A minibinder for an ARF/SAR superfamily protein

The starting design was a 66-residue minibinder that laid two helices against its target, an ARF/SAR superfamily protein from Didymosphaeriaceae. All structures and outcomes here were computed, not measured in a laboratory.

The starting design: SSDRRRRYLYIQDFLRREANRAFKEFVRRADEADGDGDSRAAVDAAFRDFQAAKRRLERIIRRLAQ

The target: MGGYISKFSALIWSKKEIRILILGLDNAGKTTLLYRLKIGEVVTTIPTIGFNVESVTYKNLNFNVWDLGGQTSIRPYWRCYYANTAAVIFVIDSTDIDRLSTASEELSAMLNEEELRDAALLVFANKQDQPGAKGAGEISEALRLGELKDRNWSIVACSAVDGRGVDEGMDWLVQTVNSEN

Predicted starting complex, target first:
């Protein structure tokens, strides 16, 4: 569990603040994923206030978890939190077929924001430990990820509960963010 | 000391409630905005108040973690 600090070591030596957004609909497993990413006992957890569900800060790394699909009246004010975002982790409940189109719309809206233009995108097709979970290929098609042309993106099937796929996704993310700096 | 930690916990609790109130006011003004310049300025001001309250809370949380 504490081994994720070693994966981030190349990013930590930079003095620049590195912001990573963890996005998804409610119940996608974002908090469980964040728990797996907690970096030892030095993690500072910020309680949920407003639309930000949880924040974890370690040195210059900032992880912010947001629930999408909330109040549209305040969405224009989210832009001040997008600046200097190195990567977006988008978490999908692979068993929640009824809301895949909603997740796709929210992801598309976020990716159209100018402030997120240069952010890498990692999609976790989560909850692979549960029956009925759709695979990464099916989720990728539903989210139309193949249509993204000017963005570094990857999709990984995972289970935040048992850890399957999480290492693979995070390795890709760190390597991608490091190469972009 | 335990007295200093107790005082910071009281401050954290107060700042949490203050941040929640500021957020509710921000949402209320955003929902009621009609798009004119005066209502947008009010929403912007409420957002800045919420940001300031949240930053004060975050500072106290970080001090308690040390």
């Amino acid at each position: 569990m504490g081994g994720y600090i070693s994966k981030f070591s190349a990013l930590i030596w930079s003095k620049k603040e590195i912001r990573i957004l963890i996005l998804g609909l409610d119940n996608a497993g974002k908090t469980t994923l964040l728990y797996r990413l907690k970096i030892g006992e030095v993690v500072t957890t910020i309680p949920t206030i407003g639309f930000n569900v949880e924040s974890v800060t370690y040195k210059n790394l900032n992880f912010n978890v947001w629930d999408l699909g909330g109040q549209t009246s305040i969405r224009p004010y989210w832009r001040c939190y997008y600046a200097n975002t190195a990567a977006v982790i988008f978490v999908i409940d692979s068993t929640d077929i009824d809301r895949l189109s909603t997740a796709s719309e929210e992801l598309s809206a976020m990716l159209n924001e100018e402030e997120l233009r240069d952010a890498a995108l990692l999609v976790f097709a989560n909850k692979q430990d549960q029956p009925g979970a759709k695979g990464a290929g099916e989720i990728s098609e539903a989210l139309r990820l193949g249509e993204l042309k000017d963005r570094n993106w990857s999709i990984v099937a995972c289970s935040a509960v048992d850890g399957r796929g999480v290492d693979e996704g995070m390795d890709w993310l760190v390597q991608t963010v490091n190469s972009e700096n | 000391s335990s007295d200093r930690r107790r005082r910071y916990l009281y401050i954290q609790d107060f700042l949490r409630r203050e941040a929640n109130r500021a957020f509710k006011e921000f949402v209320r003004r955003a929902d009621e905005a009609d798009g004119d310049g005066d209502s947008r300025a009010a929403v912007d001001a409420a957002f800045r108040d919420f940001q300031a309250a949240k930053r004060r809370l975050e500072r106290i949380i970080r001090r308690l973690a040390q």

On the binder's first helix, Phe23 rested on the target's Gly50, Phe51 and Ile74, and Phe26 on its Ile74 and Tyr77. On the second, Phe47 met the target's helical residues Tyr77, Cys80 and Tyr81, while Leu57, Glu58 and Ile61 lay along the target loop holding Ile46, Pro47 and Ile49. Each round mutated the current lead, meaning the best binder so far.

Round one made Asp44Val + Gln51Ile on the second helix. Asp44 had hydrogen-bonded to the target's Tyr77, and Gln51 had grazed its Cys80 and Tyr81. According to the prediction, the pair made the binder worse at holding the target. No reliable placement emerged. Valine's inability to keep the hydrogen bond may have contributed.

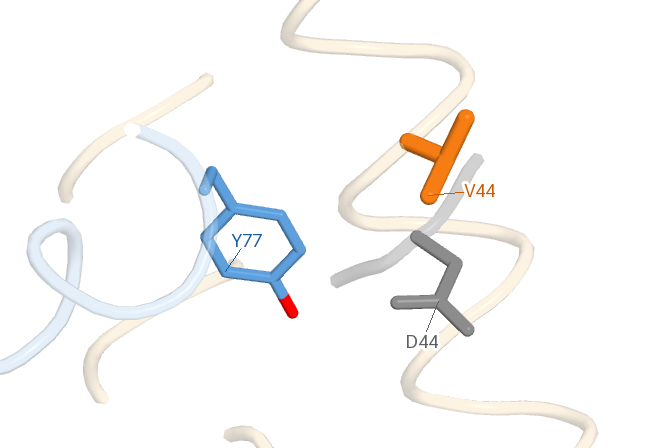
Asp44Val beside target Tyr77, with the old side chain gray, the new one orange and the target blue. Only one of the repeated predictions is pictured each time, with dashes for its possible hydrogen bonds; the description keeps to bonds found in a majority of the models.

Round two tried Asp31Leu + Glu58Tyr. Asp31, on the first helix, had hydrogen-bonded to target Ser73, and Glu58 had leaned on target Ile46. The predicted verdict was an impaired binder. Its position was uncertain, and either the missing polar group or the bulky new ring could have been responsible.

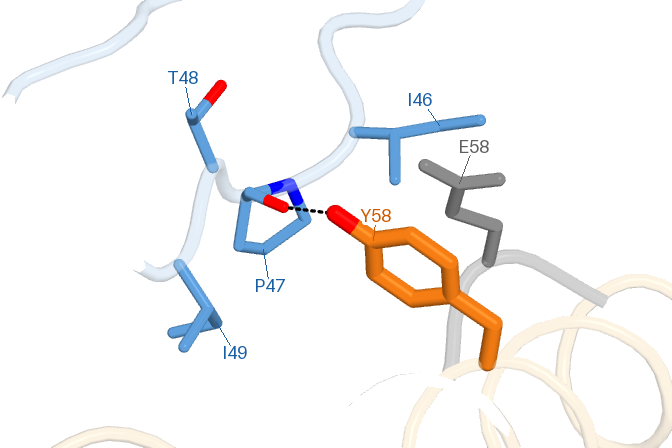
Glu58Tyr with target Ile46, Pro47, Thr48 and Ile49.

Round three, Asp31Met + Phe47Met, replaced that same aspartate and the ring lying against target Tyr77, Cys80 and Tyr81. This was modelled as a far poorer binder than the current lead, with no convincing fit. Flexible methionine may have been a poor substitute for a flat ring, though neither mutation was tested alone.

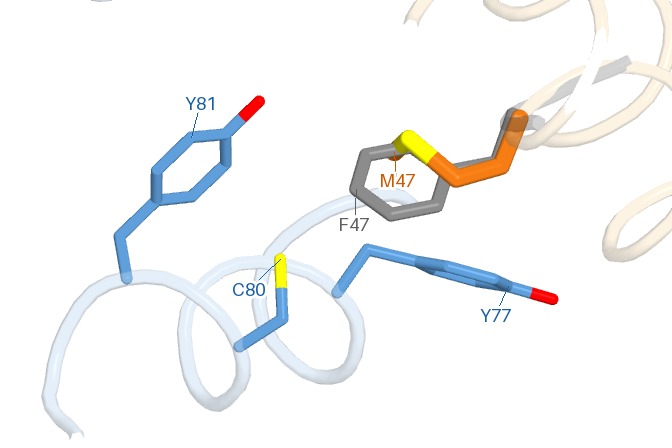
Phe47Met with target Tyr77, Cys80 and Tyr81.

Round four, Asn20Gln + Phe47Asn, changed the ring again, along with a first-helix asparagine that brushed target Ile49. Per the model, this probably lowered affinity. The binding arrangement was unresolved, but small, polar asparagine seemed ill suited to a largely aromatic patch.

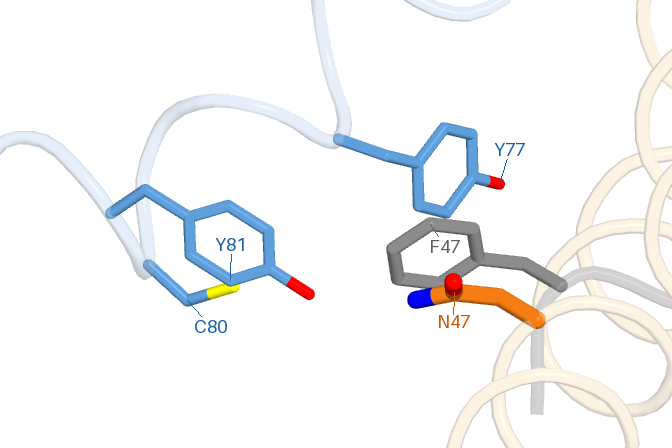
Phe47Asn with target Tyr77, Cys80 and Tyr81.

Round five, Val43Ala, trimmed a second-helix side chain resting on target Tyr77. The prediction left the binder about as good at holding the target, and the starting design remained the current lead. Alanine only skimmed the tyrosine, suggesting that valine's extra contact had added little.

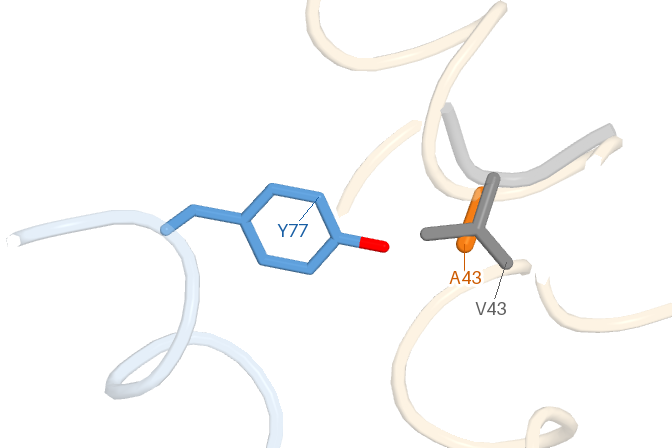
Val43Ala beside target Tyr77.

Round six made Arg16Leu + Lys54Asp. Arg16, on the first helix, had just reached target Pro47, while Lys54, on the second, had no lasting contact. The computed verdict was an improved binder, which became the current lead. Leu16 settled on target Pro47 and Ile49, and Asp54 brushed target Ile49 and Tyr81. Binder Phe26 and Phe47 gained target Phe51, and binder Phe50 gained target Gly50, although Phe23 lost target Ile74. Leucine plausibly suited the nonpolar loop residues, but either mutation could have helped.

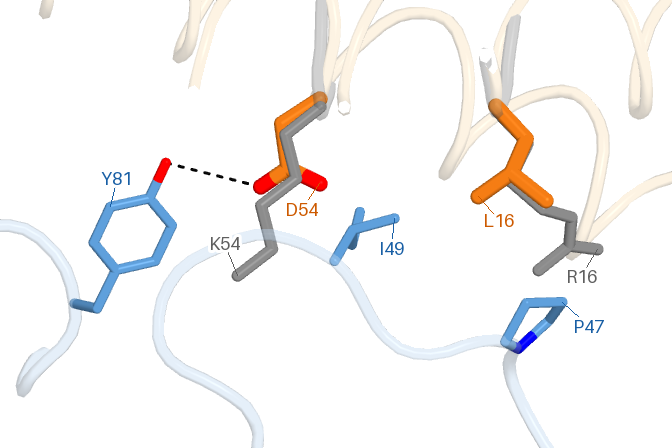
Arg16Leu + Lys54Asp with target Pro47, Ile49 and Tyr81.

Round seven, Ala19Lys + Leu57Phe, changed two neighbours of target Ile49, which alanine touched lightly and leucine more fully. The result was predicted to bind far more poorly than the current lead. The binder shifted, Lys19 grazed target Asn52, Phe57 found no steady partner, and Leu16 came off target Pro47 and Ile49. The larger side chains may have crowded the loop.

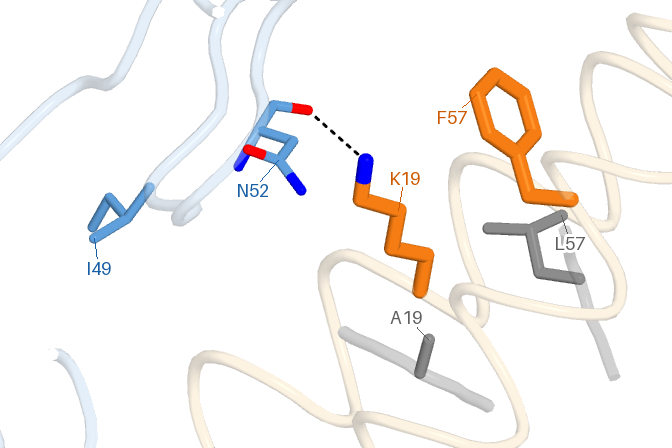
Ala19Lys + Leu57Phe with target Ile49 and Asn52.

Round eight, Asp54Glu, lengthened the acid that had been skimming target Ile49 and Tyr81. Per the model, this probably boosted affinity, and it was carried forward. Glu54 lay against Tyr81 and hydrogen-bonded to it, so one extra methylene apparently supplied the reach without changing the charge. Binder Asp31 also gained a hydrogen bond to target Gln71, and Ile61 a contact with target Pro47.

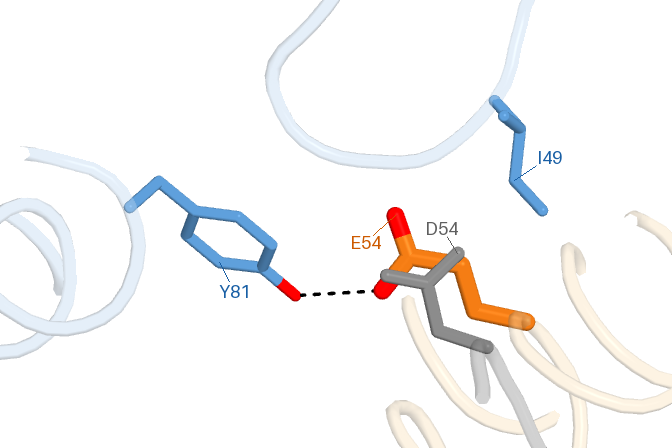
Asp54Glu with target Ile49 and Tyr81.

Round nine, Phe26Ile, replaced the ring nestled among target Phe51, Ile74 and Tyr77. According to the prediction, the binder became far worse at holding the target, and it could not be placed reliably. Isoleucine is also hydrophobic, so the ring's size and flat shape probably mattered.

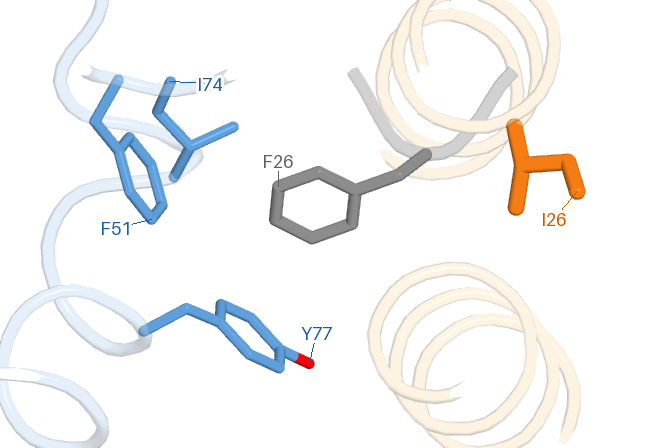
Phe26Ile with target Phe51, Ile74 and Tyr77.

Round ten made Phe23Tyr + Glu54Leu. Phe23 had covered target Gly50 and Phe51, and Glu54 had bonded to target Tyr81. The predicted verdict was a severely impaired binder. Tyr23 hydrogen-bonded to the target's Gly50 backbone and Gln71, and Leu54 met its Phe51, Trp66 and Tyr81. But the binder moved, separating Leu16 from target Pro47, Phe26 from target Phe51 and Asp31 from target Gln71. Those losses, with the missing bond to Tyr81, perhaps outweighed the gains.

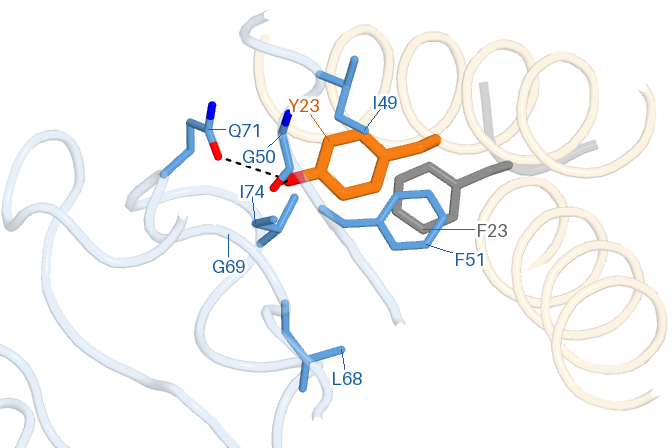
Phe23Tyr amid target residues including Gly50, Phe51, Gln71 and Ile74.

Round eleven, Phe23Leu, changed only that ring over target Gly50 and Phe51. This was modelled as a much poorer binder than the current lead. Leu23 moved to target Thr48 as the binder shifted, and both Phe26 and Phe47 lost target Phe51. The ring seemed to have kept its neighbours in register.

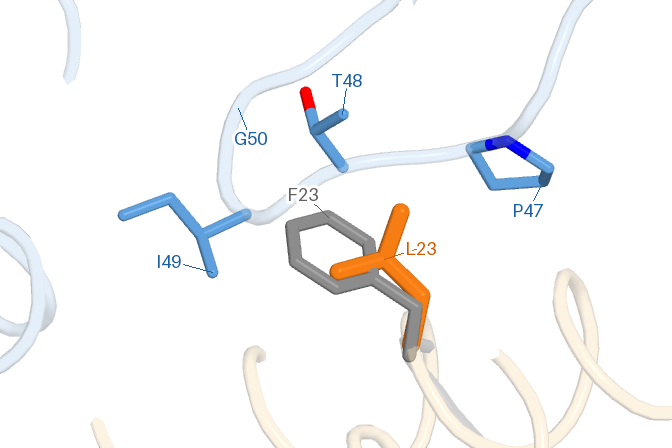
Phe23Leu with target Pro47, Thr48, Ile49 and Gly50.

Round twelve, Ala19Trp + Ala30Tyr, enlarged two first-helix alanines, one grazing target Ile49 and the other sitting against target Ser73. Per the model, affinity probably fell sharply. No dependable fit was found, possibly because one or both sites lacked room for a ring.

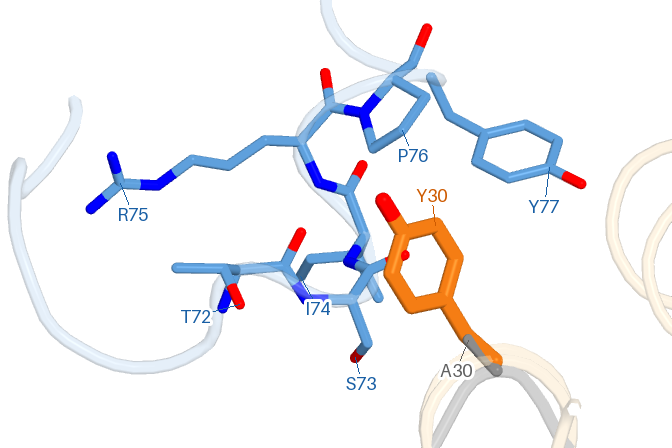
Ala30Tyr with the target stretch from Thr72 to Tyr77.

Round thirteen, Ala65Gln, altered a residue near the second helix's end that lightly touched target Thr44. The prediction showed no real change in grip, so the current lead stayed. Gln65 rested on Thr44 and hydrogen-bonded to it, but that bond may merely have replaced one to water.

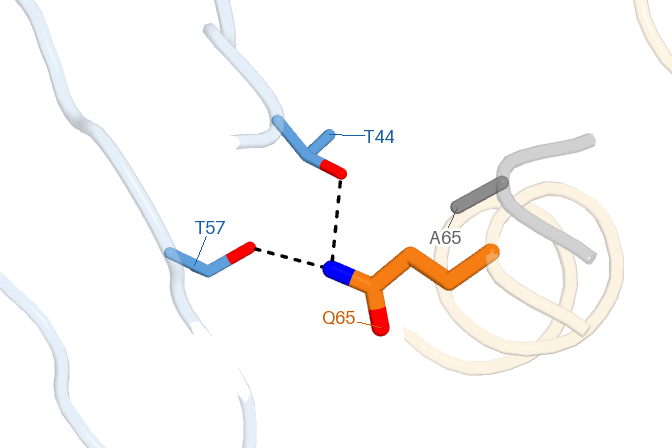
Ala65Gln with target Thr44 and Thr57.

Round fourteen, Leu57Gly + Ala65Leu, removed the side chain lying on target Ile49 and enlarged the one near target Thr44. The computed verdict was an impaired binder. Gly57 made no stable contact, Leu65 only brushed Thr44, and binder Ile61 lost target Ile46 and Pro47. Glycine may have loosened the helix as well as leaving a gap.

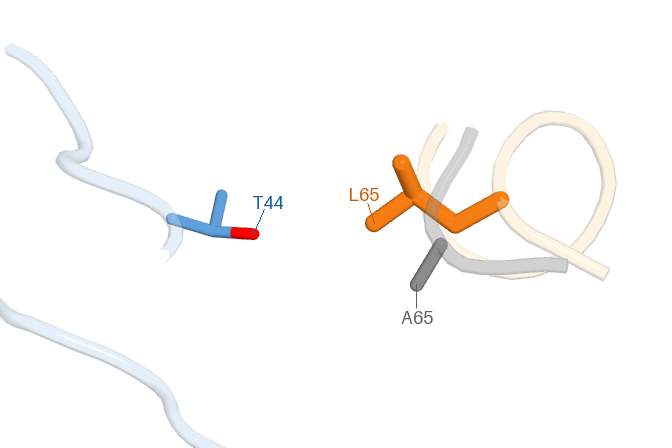
Ala65Leu beside target Thr44.

Round fifteen made Leu16Tyr + Glu58Leu. Leu16 had rested on target Pro47, while Glu58 by then had no steady partner. The variant was predicted to bind better than the current lead and replaced it. Tyr16 spread across target Pro47, Thr48 and Ile49 and hydrogen-bonded to the Thr48 backbone. Leu58 grazed target Ile46, and Ile61 lost target Pro47. Tyrosine's broad ring and hydroxyl offered the likelier explanation, though the mutations were never separated.

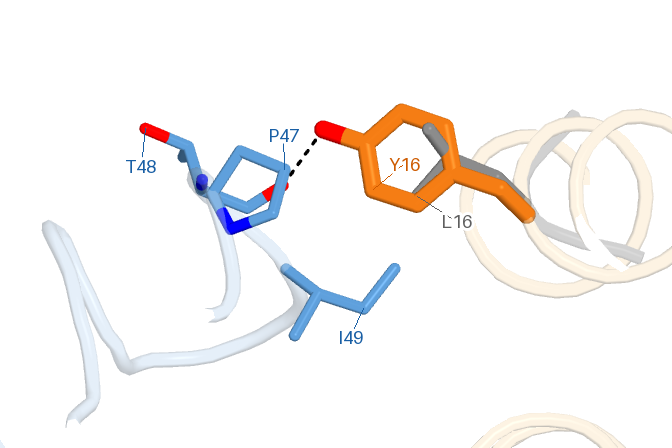
Leu16Tyr with target Pro47, Thr48 and Ile49.

Round sixteen tried Asn20Phe + Leu57Phe. Both old residues had skimmed target Ile49, and Asn20 also target Thr48. Per the model, affinity probably dropped steeply. Phe20 found no lasting contact, and although Phe57 lay on target Pro47 and Ile49, Tyr16 lost its packing against Thr48 and binder Arg62 its salt bridge to target Glu17. Added bulk may again have disturbed the fit along the loop.

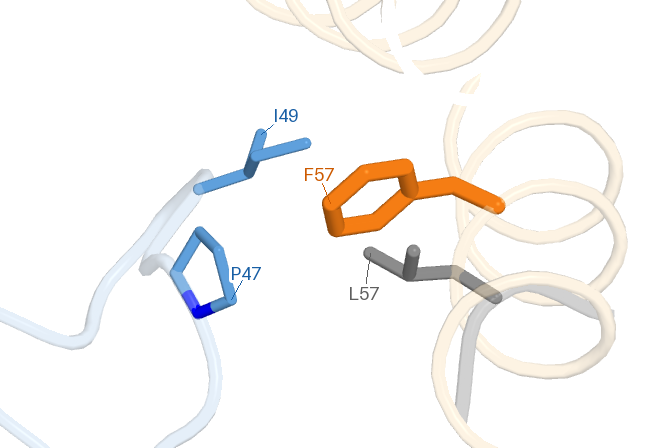
Leu57Phe with target Pro47 and Ile49.

Round seventeen made Asp44Phe + Phe50Ile on the second helix. Asp44 had hydrogen-bonded to target Tyr77, and Phe50 had covered target Ile49 and Gly50. According to the prediction, the pair made the binder far worse at holding the target. With no trustworthy placement, the lost bond and the lost ring both remained possible causes.

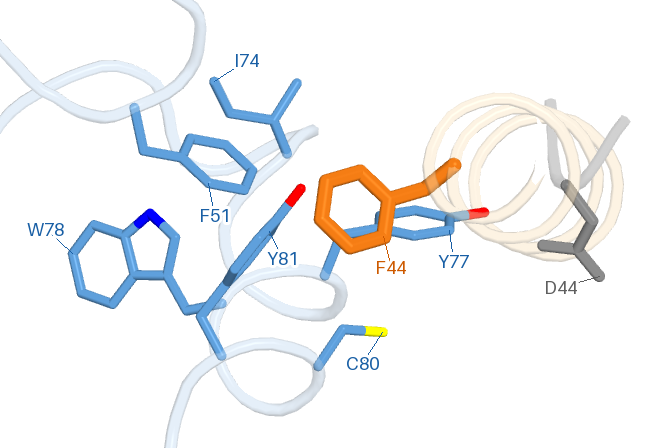
Asp44Phe amid target residues including Tyr77, Trp78, Cys80 and Tyr81.

The best design overall came from round fifteen. It differed from the start by Arg16Tyr + Lys54Glu + Glu58Leu and was predicted to bind far better, with a confidently modelled interface.

Its sequence: SSDRRRRYLYIQDFLYREANRAFKEFVRRADEADGDGDSRAAVDAAFRDFQAAERRLLRIIRRLAQ

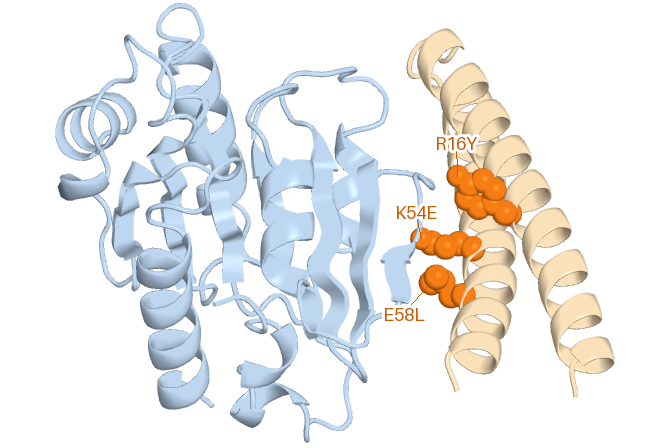
The final complex, with the target pale blue, the binder pale orange and the side chains that differ from the start as orange spheres.

For this target, the predictions favored an aromatic core on the binder: Phe23 over target Gly50 and Phe51, Phe26 and Phe47 around target Phe51 and Tyr77, and Phe50 on target Ile49 and Gly50. The evidence was cleanest for Phe23 and Phe26, where single aliphatic replacements were very costly. Around that core they favored a glutamate at binder position 54, long enough to bond to target Tyr81, and, less certainly, a tyrosine at 16 lying along the target loop. The best design also kept Asp31 and Asp44 as hydrogen-bond partners, Ile61 on target Ile46 and Arg62 paired with target Glu17.

The predictions argued against replacing the core rings or those aspartates, against bulky residues at binder positions 19, 20 and 30, and against phenylalanine or glycine at 57, although most of that evidence came from paired mutations. Positions 43 and 65 tolerated modest changes. New contacts tended to be favored only when the aromatic core stayed seated and the fit along the loop survived.